# Editing a minibinder against a bacterial carboxymuconolactone decarboxylase-like domain-containing protein

Target sequence: MSERDYLNELAEFEAHYQYDTTYMRELLEHSPLAYAKFADFMPLASHRENLNPETYWIAKLAAMQVEDCGACLQLCVRMALENEVSRQLIESVLEGGSGLPDDARDLYDFSVNVASATSVEQALEDRIQARFDKAALLELGLCIASAKVFPTIKRALGYAKSCNLIEIKV

Starting binder, 81 residues: GELSEEDRREAEEILAELEESHGKNHIAYQQFRRLARRVPEDESEEELRRYLRQKFRRYKVPPELTERIVRWAIRRRRRQQ

Here is the predicted structure of the unmutated complex.
Amino acid sequence: MSERDYLNELAEFEAHYQYDTTYMRELLEHSPLAYAKFADFMPLASHRENLNPETYWIAKLAAMQVEDCGACLQLCVRMALENEVSRQLIESVLEGGSGLPDDARDLYDFSVNVASATSVEQALEDRIQARFDKAALLELGLCIASAKVFPTIKRALGYAKSCNLIEIKV
Amino acid sequence: GELSEEDRREAEEILAELEESHGKNHIAYQQFRRLARRVPEDESEEELRRYLRQKFRRYKVPPELTERIVRWAIRRRRRQQ
């Protein structure tokens, strides 16, 4: 894929999601081979096969909240809406899980703790393991882990600071 | 940096209140823990106050505790500098 092809993709992504792609364009400019691999990672970062949309997007939203990148969280909200996750459920997640049904709340709390690298109570871990088979748990781990990639790169470049002040709109 | 004794003691009190109201696994608790390690320094104090109020109010943290968190963060930031 040519550099022009990548720039066209970034322009379309930026226009569609109203998301600042400055750091991605800089990666492409300064390290085109690394950018090619970053672009190949994107399908993994959106891979959903074994989790229903609500489960997947609750987990990703939780991870983005933990990363504390407002722009990344806003992007994640727009993607969740495109995948028909209800506005009410998204609002509950943004409010820290208030009002979520029990199963969604367990998933949310689990995802927050996975993303934070904090201990999960044994009872919660047991309920999660009873609900999800190995394939689903692996996919959940990839969902949460991949969410961290983007805000981490932005922090390394000093770009995450302005992200933190974005008021999230649903 | 290390927290001063006063800042550490009050941070522990805030964490205890957040644990009682929301639990250790809640995003509000985790976000305050992160804040206690390092308060952001690049925003104006006014921007930081607005941001923290908006964040913790959205997590349904009581207004009085939210204001305590904001005051703590500003005091700690001044000492980090």

The target site includes Gln65 to Asp68, an acidic patch around Glu91 and Glu95, a helix carrying Asn113, and the stretch from Lys161 to Val170. The binder faces it with helices 2 and 3 and nearby loops. Below, residues belong to the binder unless marked as the target's.

All complexes here are modeled, so both structures and binding outcomes are predictions rather than measurements. Each round edits the baseline, the best design so far.

## Round 1: D42E + Y59F

Problem: What follows from lengthening a loop acid and removing a helix 3 hydroxyl?

Solution: Predicted binding is essentially unchanged, and the baseline stays. Either acid rests against target Lys161, and either ring only grazes target Leu94 and its surroundings, suggesting that the hydroxyl adds little.

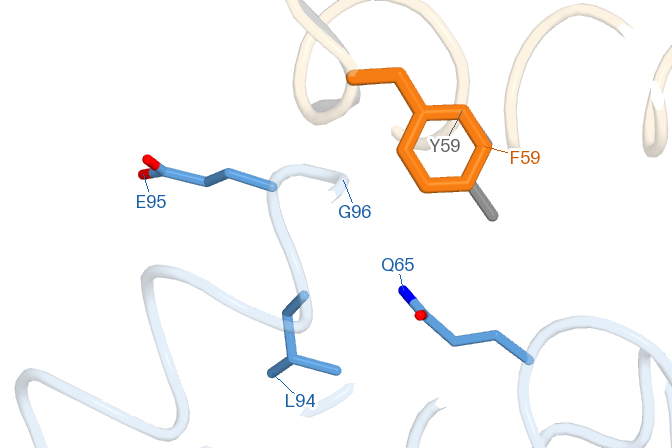
Y59F near target Gln65, Leu94 and Glu95, with the old side chain gray, the new one orange and target residues blue. In every panel, a dashed line is a polar contact in that particular model; the text counts only contacts that most of the models share.

## Round 2: E43L + K55S

Problem: How does the binder fare without these two charges?

Solution: Predicted binding is greatly reduced, so both edits are dropped. Ser55 loses lysine's salt bridge to target Asp68, while position 43 moves from target Leu165 to Lys161. The missing bridge is a plausible cause, though helix 2 also loses hydrogen bonds.

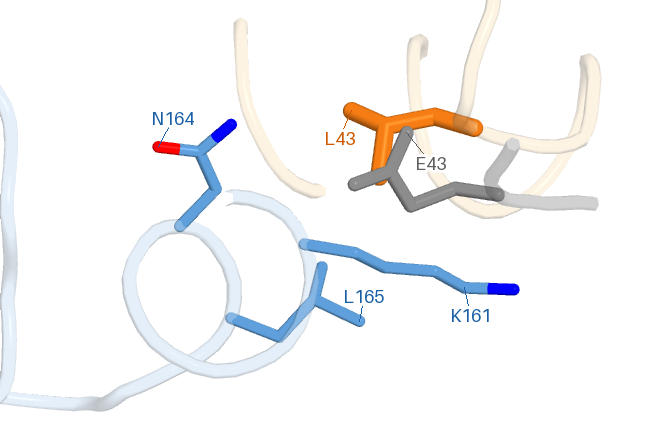
E43L beside target Lys161, Asn164 and Leu165.

## Round 3: Q30I + R50L

Problem: What do hydrophobic replacements in helices 2 and 3 do?

Solution: They are predicted to stabilize the complex, and both enter the baseline. Ile30 meets target Ser116, whereas glutamine met target Thr118. Position 50 still just brushes target Leu165. Elsewhere, Gln31 gains contact with target Asp68. Neither edit can be credited alone.

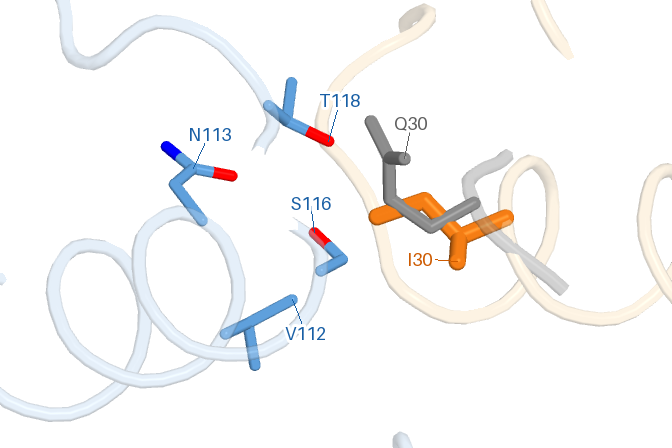
Q30I near target Ser116 and Thr118.

## Round 4: E43L + L48I

Problem: What if a loop leucine accompanies a reshaped helix 3 side chain?

Solution: Predicted binding holds about level, leaving the baseline in place. Leu43 gives up glutamate's hydrogen bonds to the backbone of target Ser162 and Cys163 but reaches target Leu165, perhaps an even trade. Position 48 loses only a marginal contact.

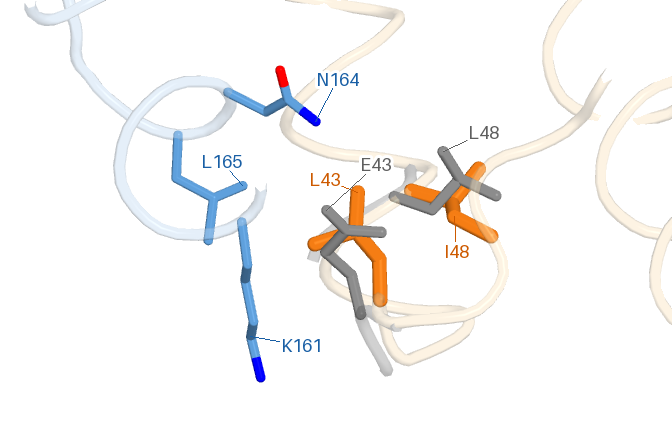
E43L + L48I near target Lys161 and Leu165, with the old binder overlaid on the new pose.

## Round 5: E43Y + Y51V + R58L

Problem: How does a loop aromatic combine with smaller, nonpolar side chains in helix 3?

Solution: The set is predicted to destabilize the complex severely and is discarded. Leu58 still touches target Leu94 but lacks arginine's salt bridge to target Glu91 and hydrogen bond to the target Ile166 backbone. Val51 loses a hydrogen bond to target Asp68. A new one from Tyr43 to target Asn164 apparently cannot compensate.

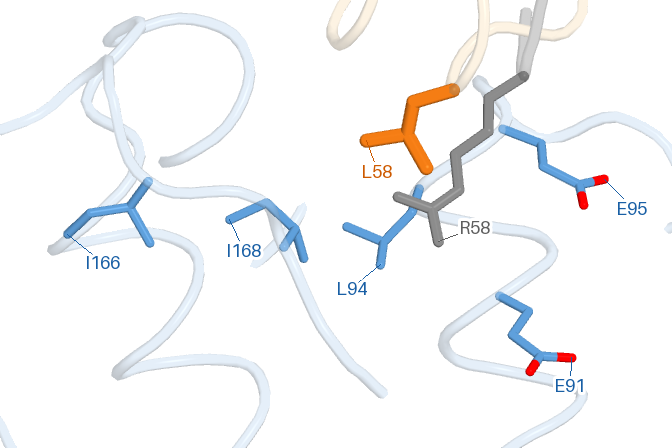
R58L among target Glu91, Leu94 and Ile166.

## Round 6: N25P + I27R

Problem: What happens with proline and arginine around the start of helix 2?

Solution: Predicted binding falls sharply, and the baseline stands. Asn25 lay against target Asn113, and Ile27 against target Gln65 and Val66. The variant cannot be placed reliably, so blaming the new charge or a stiffened loop remains conjecture.

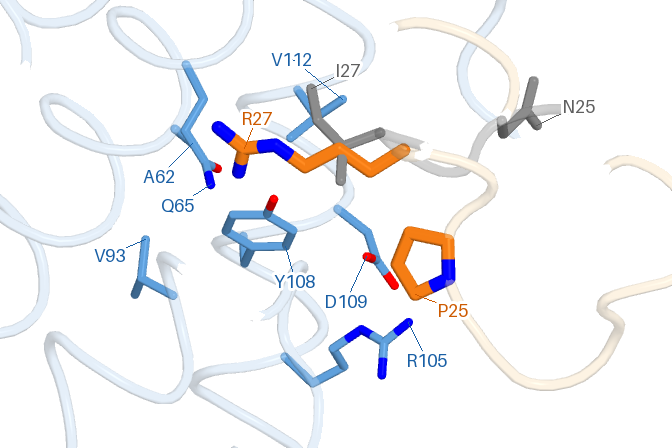
N25P + I27R overlaid on the earlier pose, near target Gln65, Tyr108 and Val112.

## Round 7: I27H + I30S + K60R

Problem: What comes of making two isoleucines polar while keeping a loop's positive charge?

Solution: Predicted binding is much reduced, and nothing is kept. No dependable pose emerges. The isoleucines touched target Gln65, Val66 and Ser116, so lost hydrophobic packing may contribute, but the fate of position 60's salt bridge to target Glu95 is unknown.

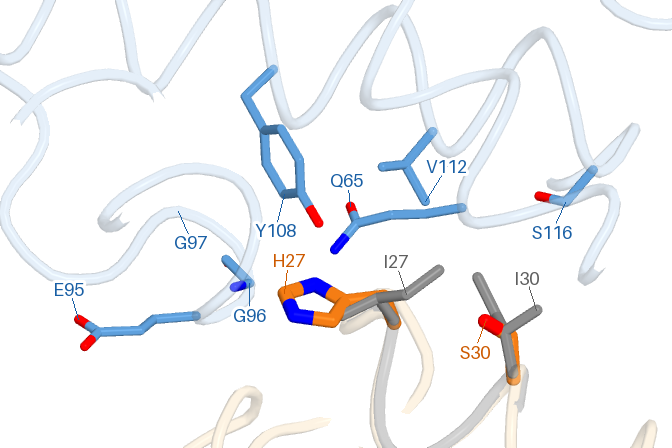
I27H + I30S overlaid on the earlier pose, near target Gln65, Val112 and Ser116.

## Round 8: I27T + R34F

Problem: How does helix 2 respond to a small polar residue and an aromatic ring?

Solution: Strong destabilization is predicted, so the pair is dropped. The new pose is uncertain. Threonine offers target Val66 less nonpolar surface, and phenylalanine cannot reproduce Arg34's hydrogen bonds to the backbone of target Val66 and Glu67. Either could matter.

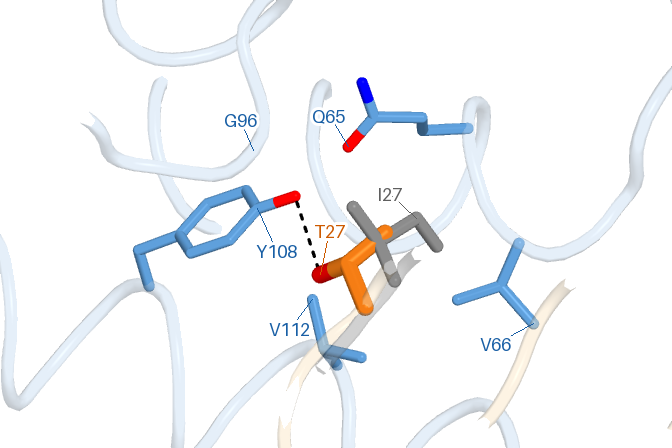
I27T near target Gln65, Val66 and Val112.

## Round 9: E43W + R58L

Problem: What results when tryptophan and leucine replace two charged residues?

Solution: Predicted binding is far weaker, and the baseline remains. Without a trustworthy pose, new contacts cannot explain this. As in round 5, however, the arginine that pairs with target Glu91 is gone.

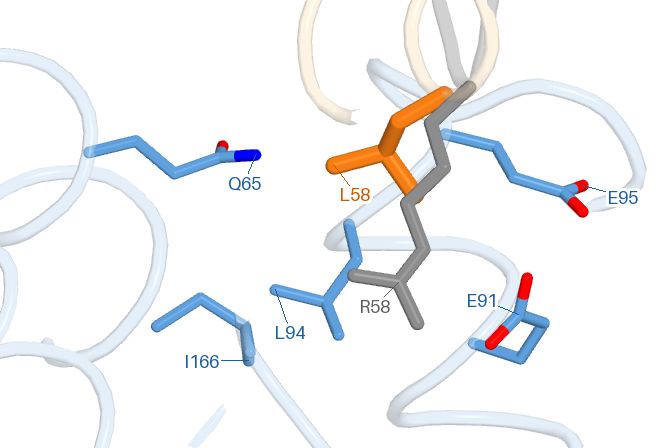
R58L overlaid on the earlier pose, near target Glu91, Leu94 and Glu95.

## Round 10: I30L + R34Y + Y59A

Problem: What is the effect of remodeling helix 2 while trimming a helix 3 ring?

Solution: The edits are predicted to destabilize the complex greatly and are set aside. Tyr34 leans on target Val66 without arginine's hydrogen bonds to the backbone, Leu30 only skims target Ser116, and position 59 stays peripheral. Helix 2 seems to lose its hold.

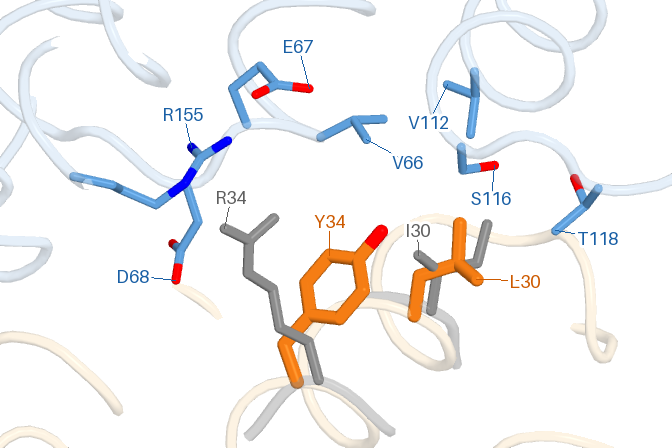
I30L + R34Y near target Val66, Glu67 and Ser116.

## Round 11: R37Q + Y51G + Q54R

Problem: What if arginine and glutamine trade places and an interface tyrosine becomes glycine?

Solution: Predicted binding is improved, and all three edits join the baseline. The contacts do not explain why. Gly51 loses the hydrogen bond to target Asp68, Arg54 loses glutamine's bond to the target Ile166 backbone, and position 37 has no lasting contact either way.

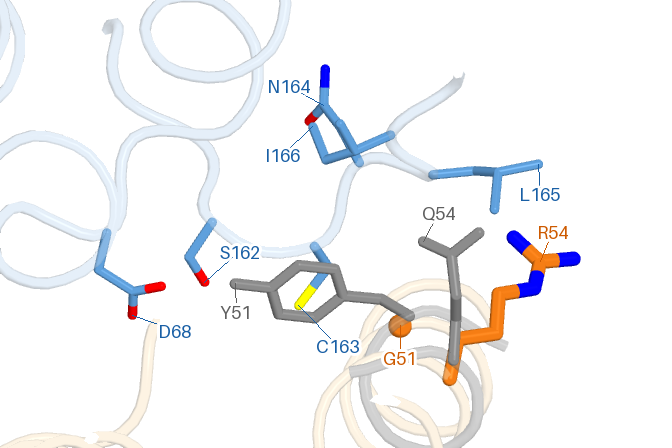
Y51G + Q54R near target Asp68, Leu165 and Ile166.

## Round 12: N25M + R34I + R58M

Problem: How do three nonpolar side chains perform in place of polar ones?

Solution: Predicted binding drops steeply, so none is retained. Met25 adds contacts with target Glu121 and Leu124, but both arginines' hydrogen bonds to the target backbone disappear, along with the bridge to target Glu91. Extra packing appears a poor substitute.

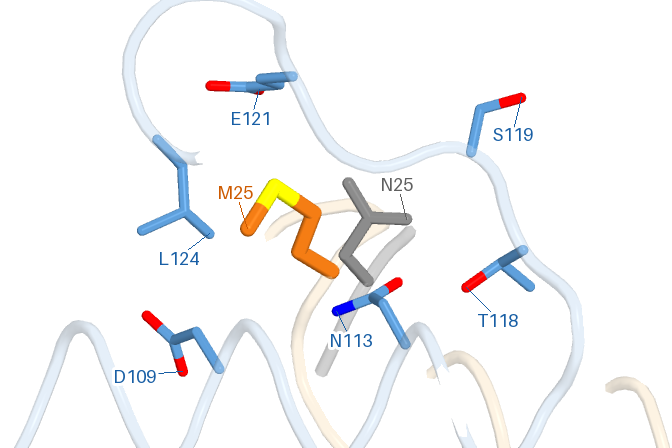
N25M near target Asn113, Glu121 and Leu124.

## Round 13: E43V + K60G

Problem: What does removing two loop charges do?

Solution: Little changes in predicted binding, and the baseline stays. Val43 exchanges a hydrogen bond to the target Ser162 backbone for contact with target Leu165. Gly60 loses the salt bridge to target Glu95, which may be dispensable or offset by the valine.

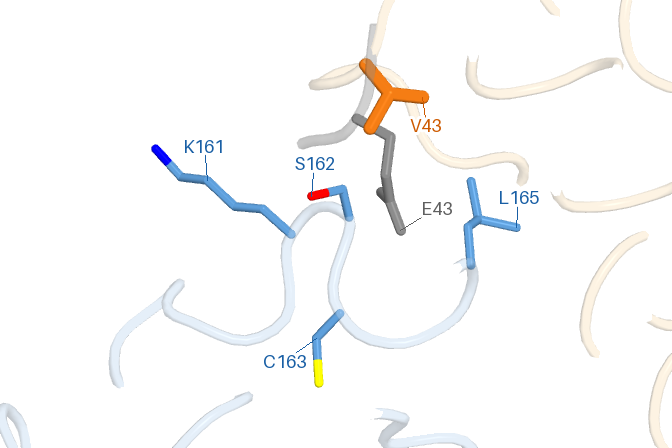
E43V near target Lys161, Ser162 and Leu165.

## Round 14: H26T + R58H

Problem: How do shorter polar residues fare in helices 2 and 3?

Solution: A large loss of predicted binding rules the pair out. Thr26 lacks histidine's hydrogen bond to the target Gly96 backbone. His58, shorter than arginine and usually neutral, no longer engages target Glu91 or Ile166.

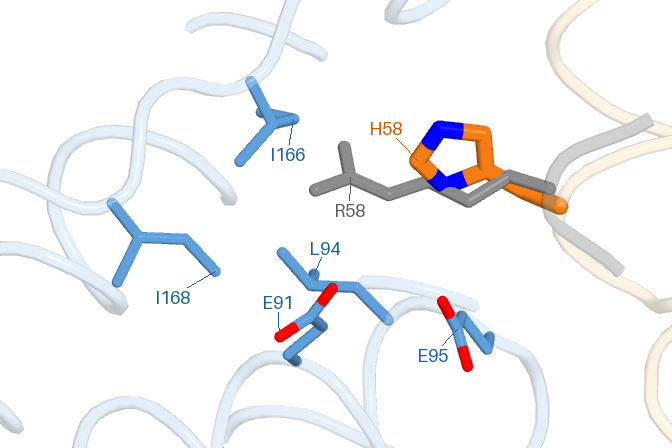
R58H near target Glu91, Leu94 and Ile166.

## Round 15: R58F + K60D

Problem: What happens when a ring and an acid replace two basic residues?

Solution: The complex is predicted to be far less stable, and the baseline holds. The old residues formed salt bridges with target Glu91 and Glu95. No reliable pose is found, but removing positive charges and adding a negative one plausibly disfavors this acidic patch.

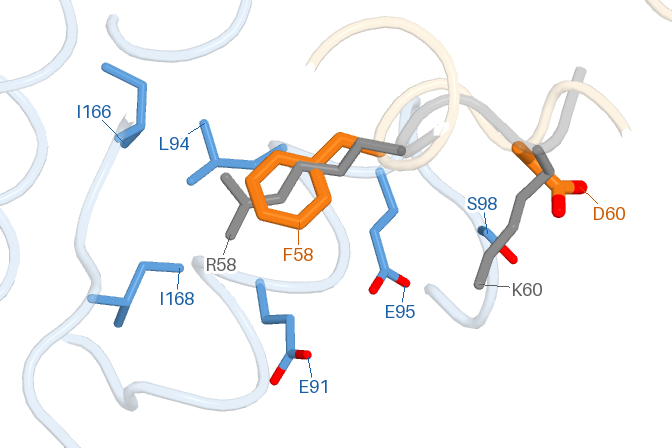
R58F + K60D near target Glu91, Glu95 and Ser98.

## Round 16: H26K + E43V

Problem: What does the loop valine do alongside a helix 2 lysine?

Solution: Together they improve predicted binding and become the baseline. The pose shifts: Lys26 hydrogen-bonds to target Asn113, whereas histidine bonded to target Gly96, and Val43 settles against target Leu165. The Lys24 backbone also gains a hydrogen bond to target Arg105. Round 13 paired E43V with another edit, so neither contribution is isolated.

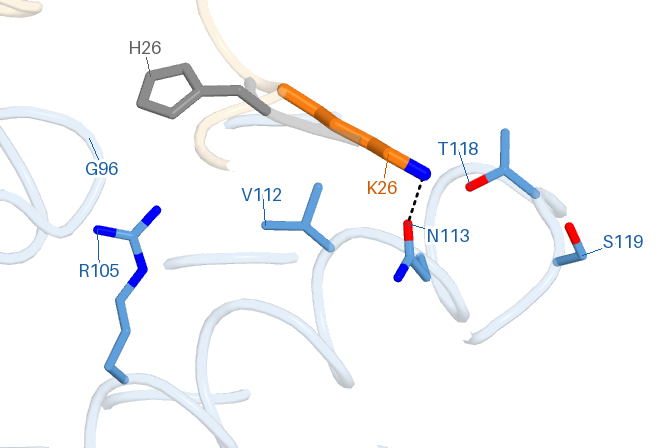
H26K near target Gly96, Arg105 and Asn113.

## Round 17: K26I + D42L + L52F

Problem: How does a more hydrophobic binding face fare?

Solution: Predicted binding is heavily reduced, and the edits are discarded. Ile26 and Leu42 touch target Val112 and Lys161 but forfeit hydrogen bonds to target Asn113 and Ser162, a likely cost. Phe52 meets target Leu165, as leucine did.

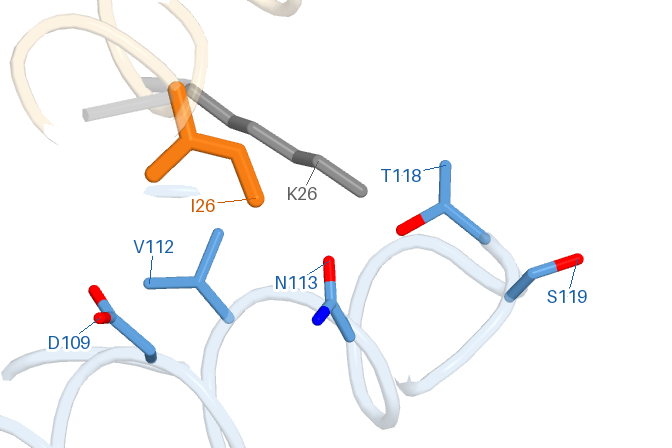
K26I near target Val112 and Asn113.

## The resulting design: H26K + Q30I + R37Q + E43V + R50L + Y51G + Q54R

The best design comes from round 16 and also carries the edits of rounds 3 and 11. Its predicted binding is greatly improved over the start, and its interface is modeled with confidence.

Final sequence: GELSEEDRREAEEILAELEESHGKNKIAYIQFRRLAQRVPEDVSEEELRLGLRRKFRRYKVPPELTERIVRWAIRRRRRQQ

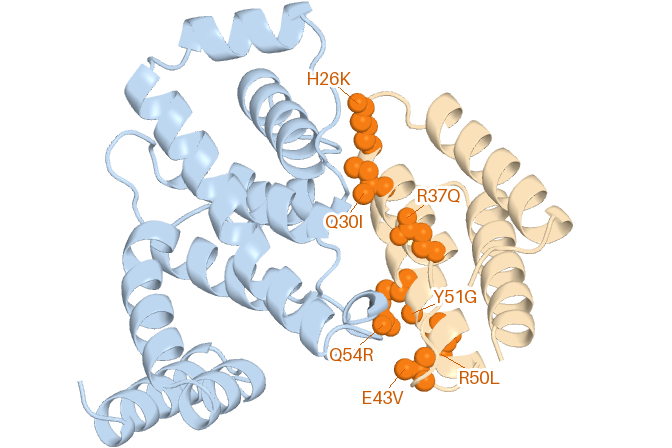
The final complex, with the target pale blue, the binder pale orange and side chains changed from the start as orange spheres.

## What this target wants from a binder

The predictions favor arginine at 58, pairing with target Glu91 while bonding to the target backbone, and at 34, bonding to the backbone of target Val66. They also favor hydrophobic Ile27 against target Gln65 and Val66, and positive Lys55 opposite target Asp68. Every replacement at these positions accompanies a large predicted loss, although always alongside other edits.

Around this core, the favored design places a hydrogen-bond donor, Lys26, by target Asn113, an acceptor, Asp42, by target Ser162, and nonpolar Val43, Leu48 and Leu52 around target Leu165. Position 43 appears tolerant, and Tyr51 is not essential.

The predictions argue against making position 27 polar, bringing an acid toward target Glu95, or trading the arginines at 34 and 58 for hydrophobic bulk.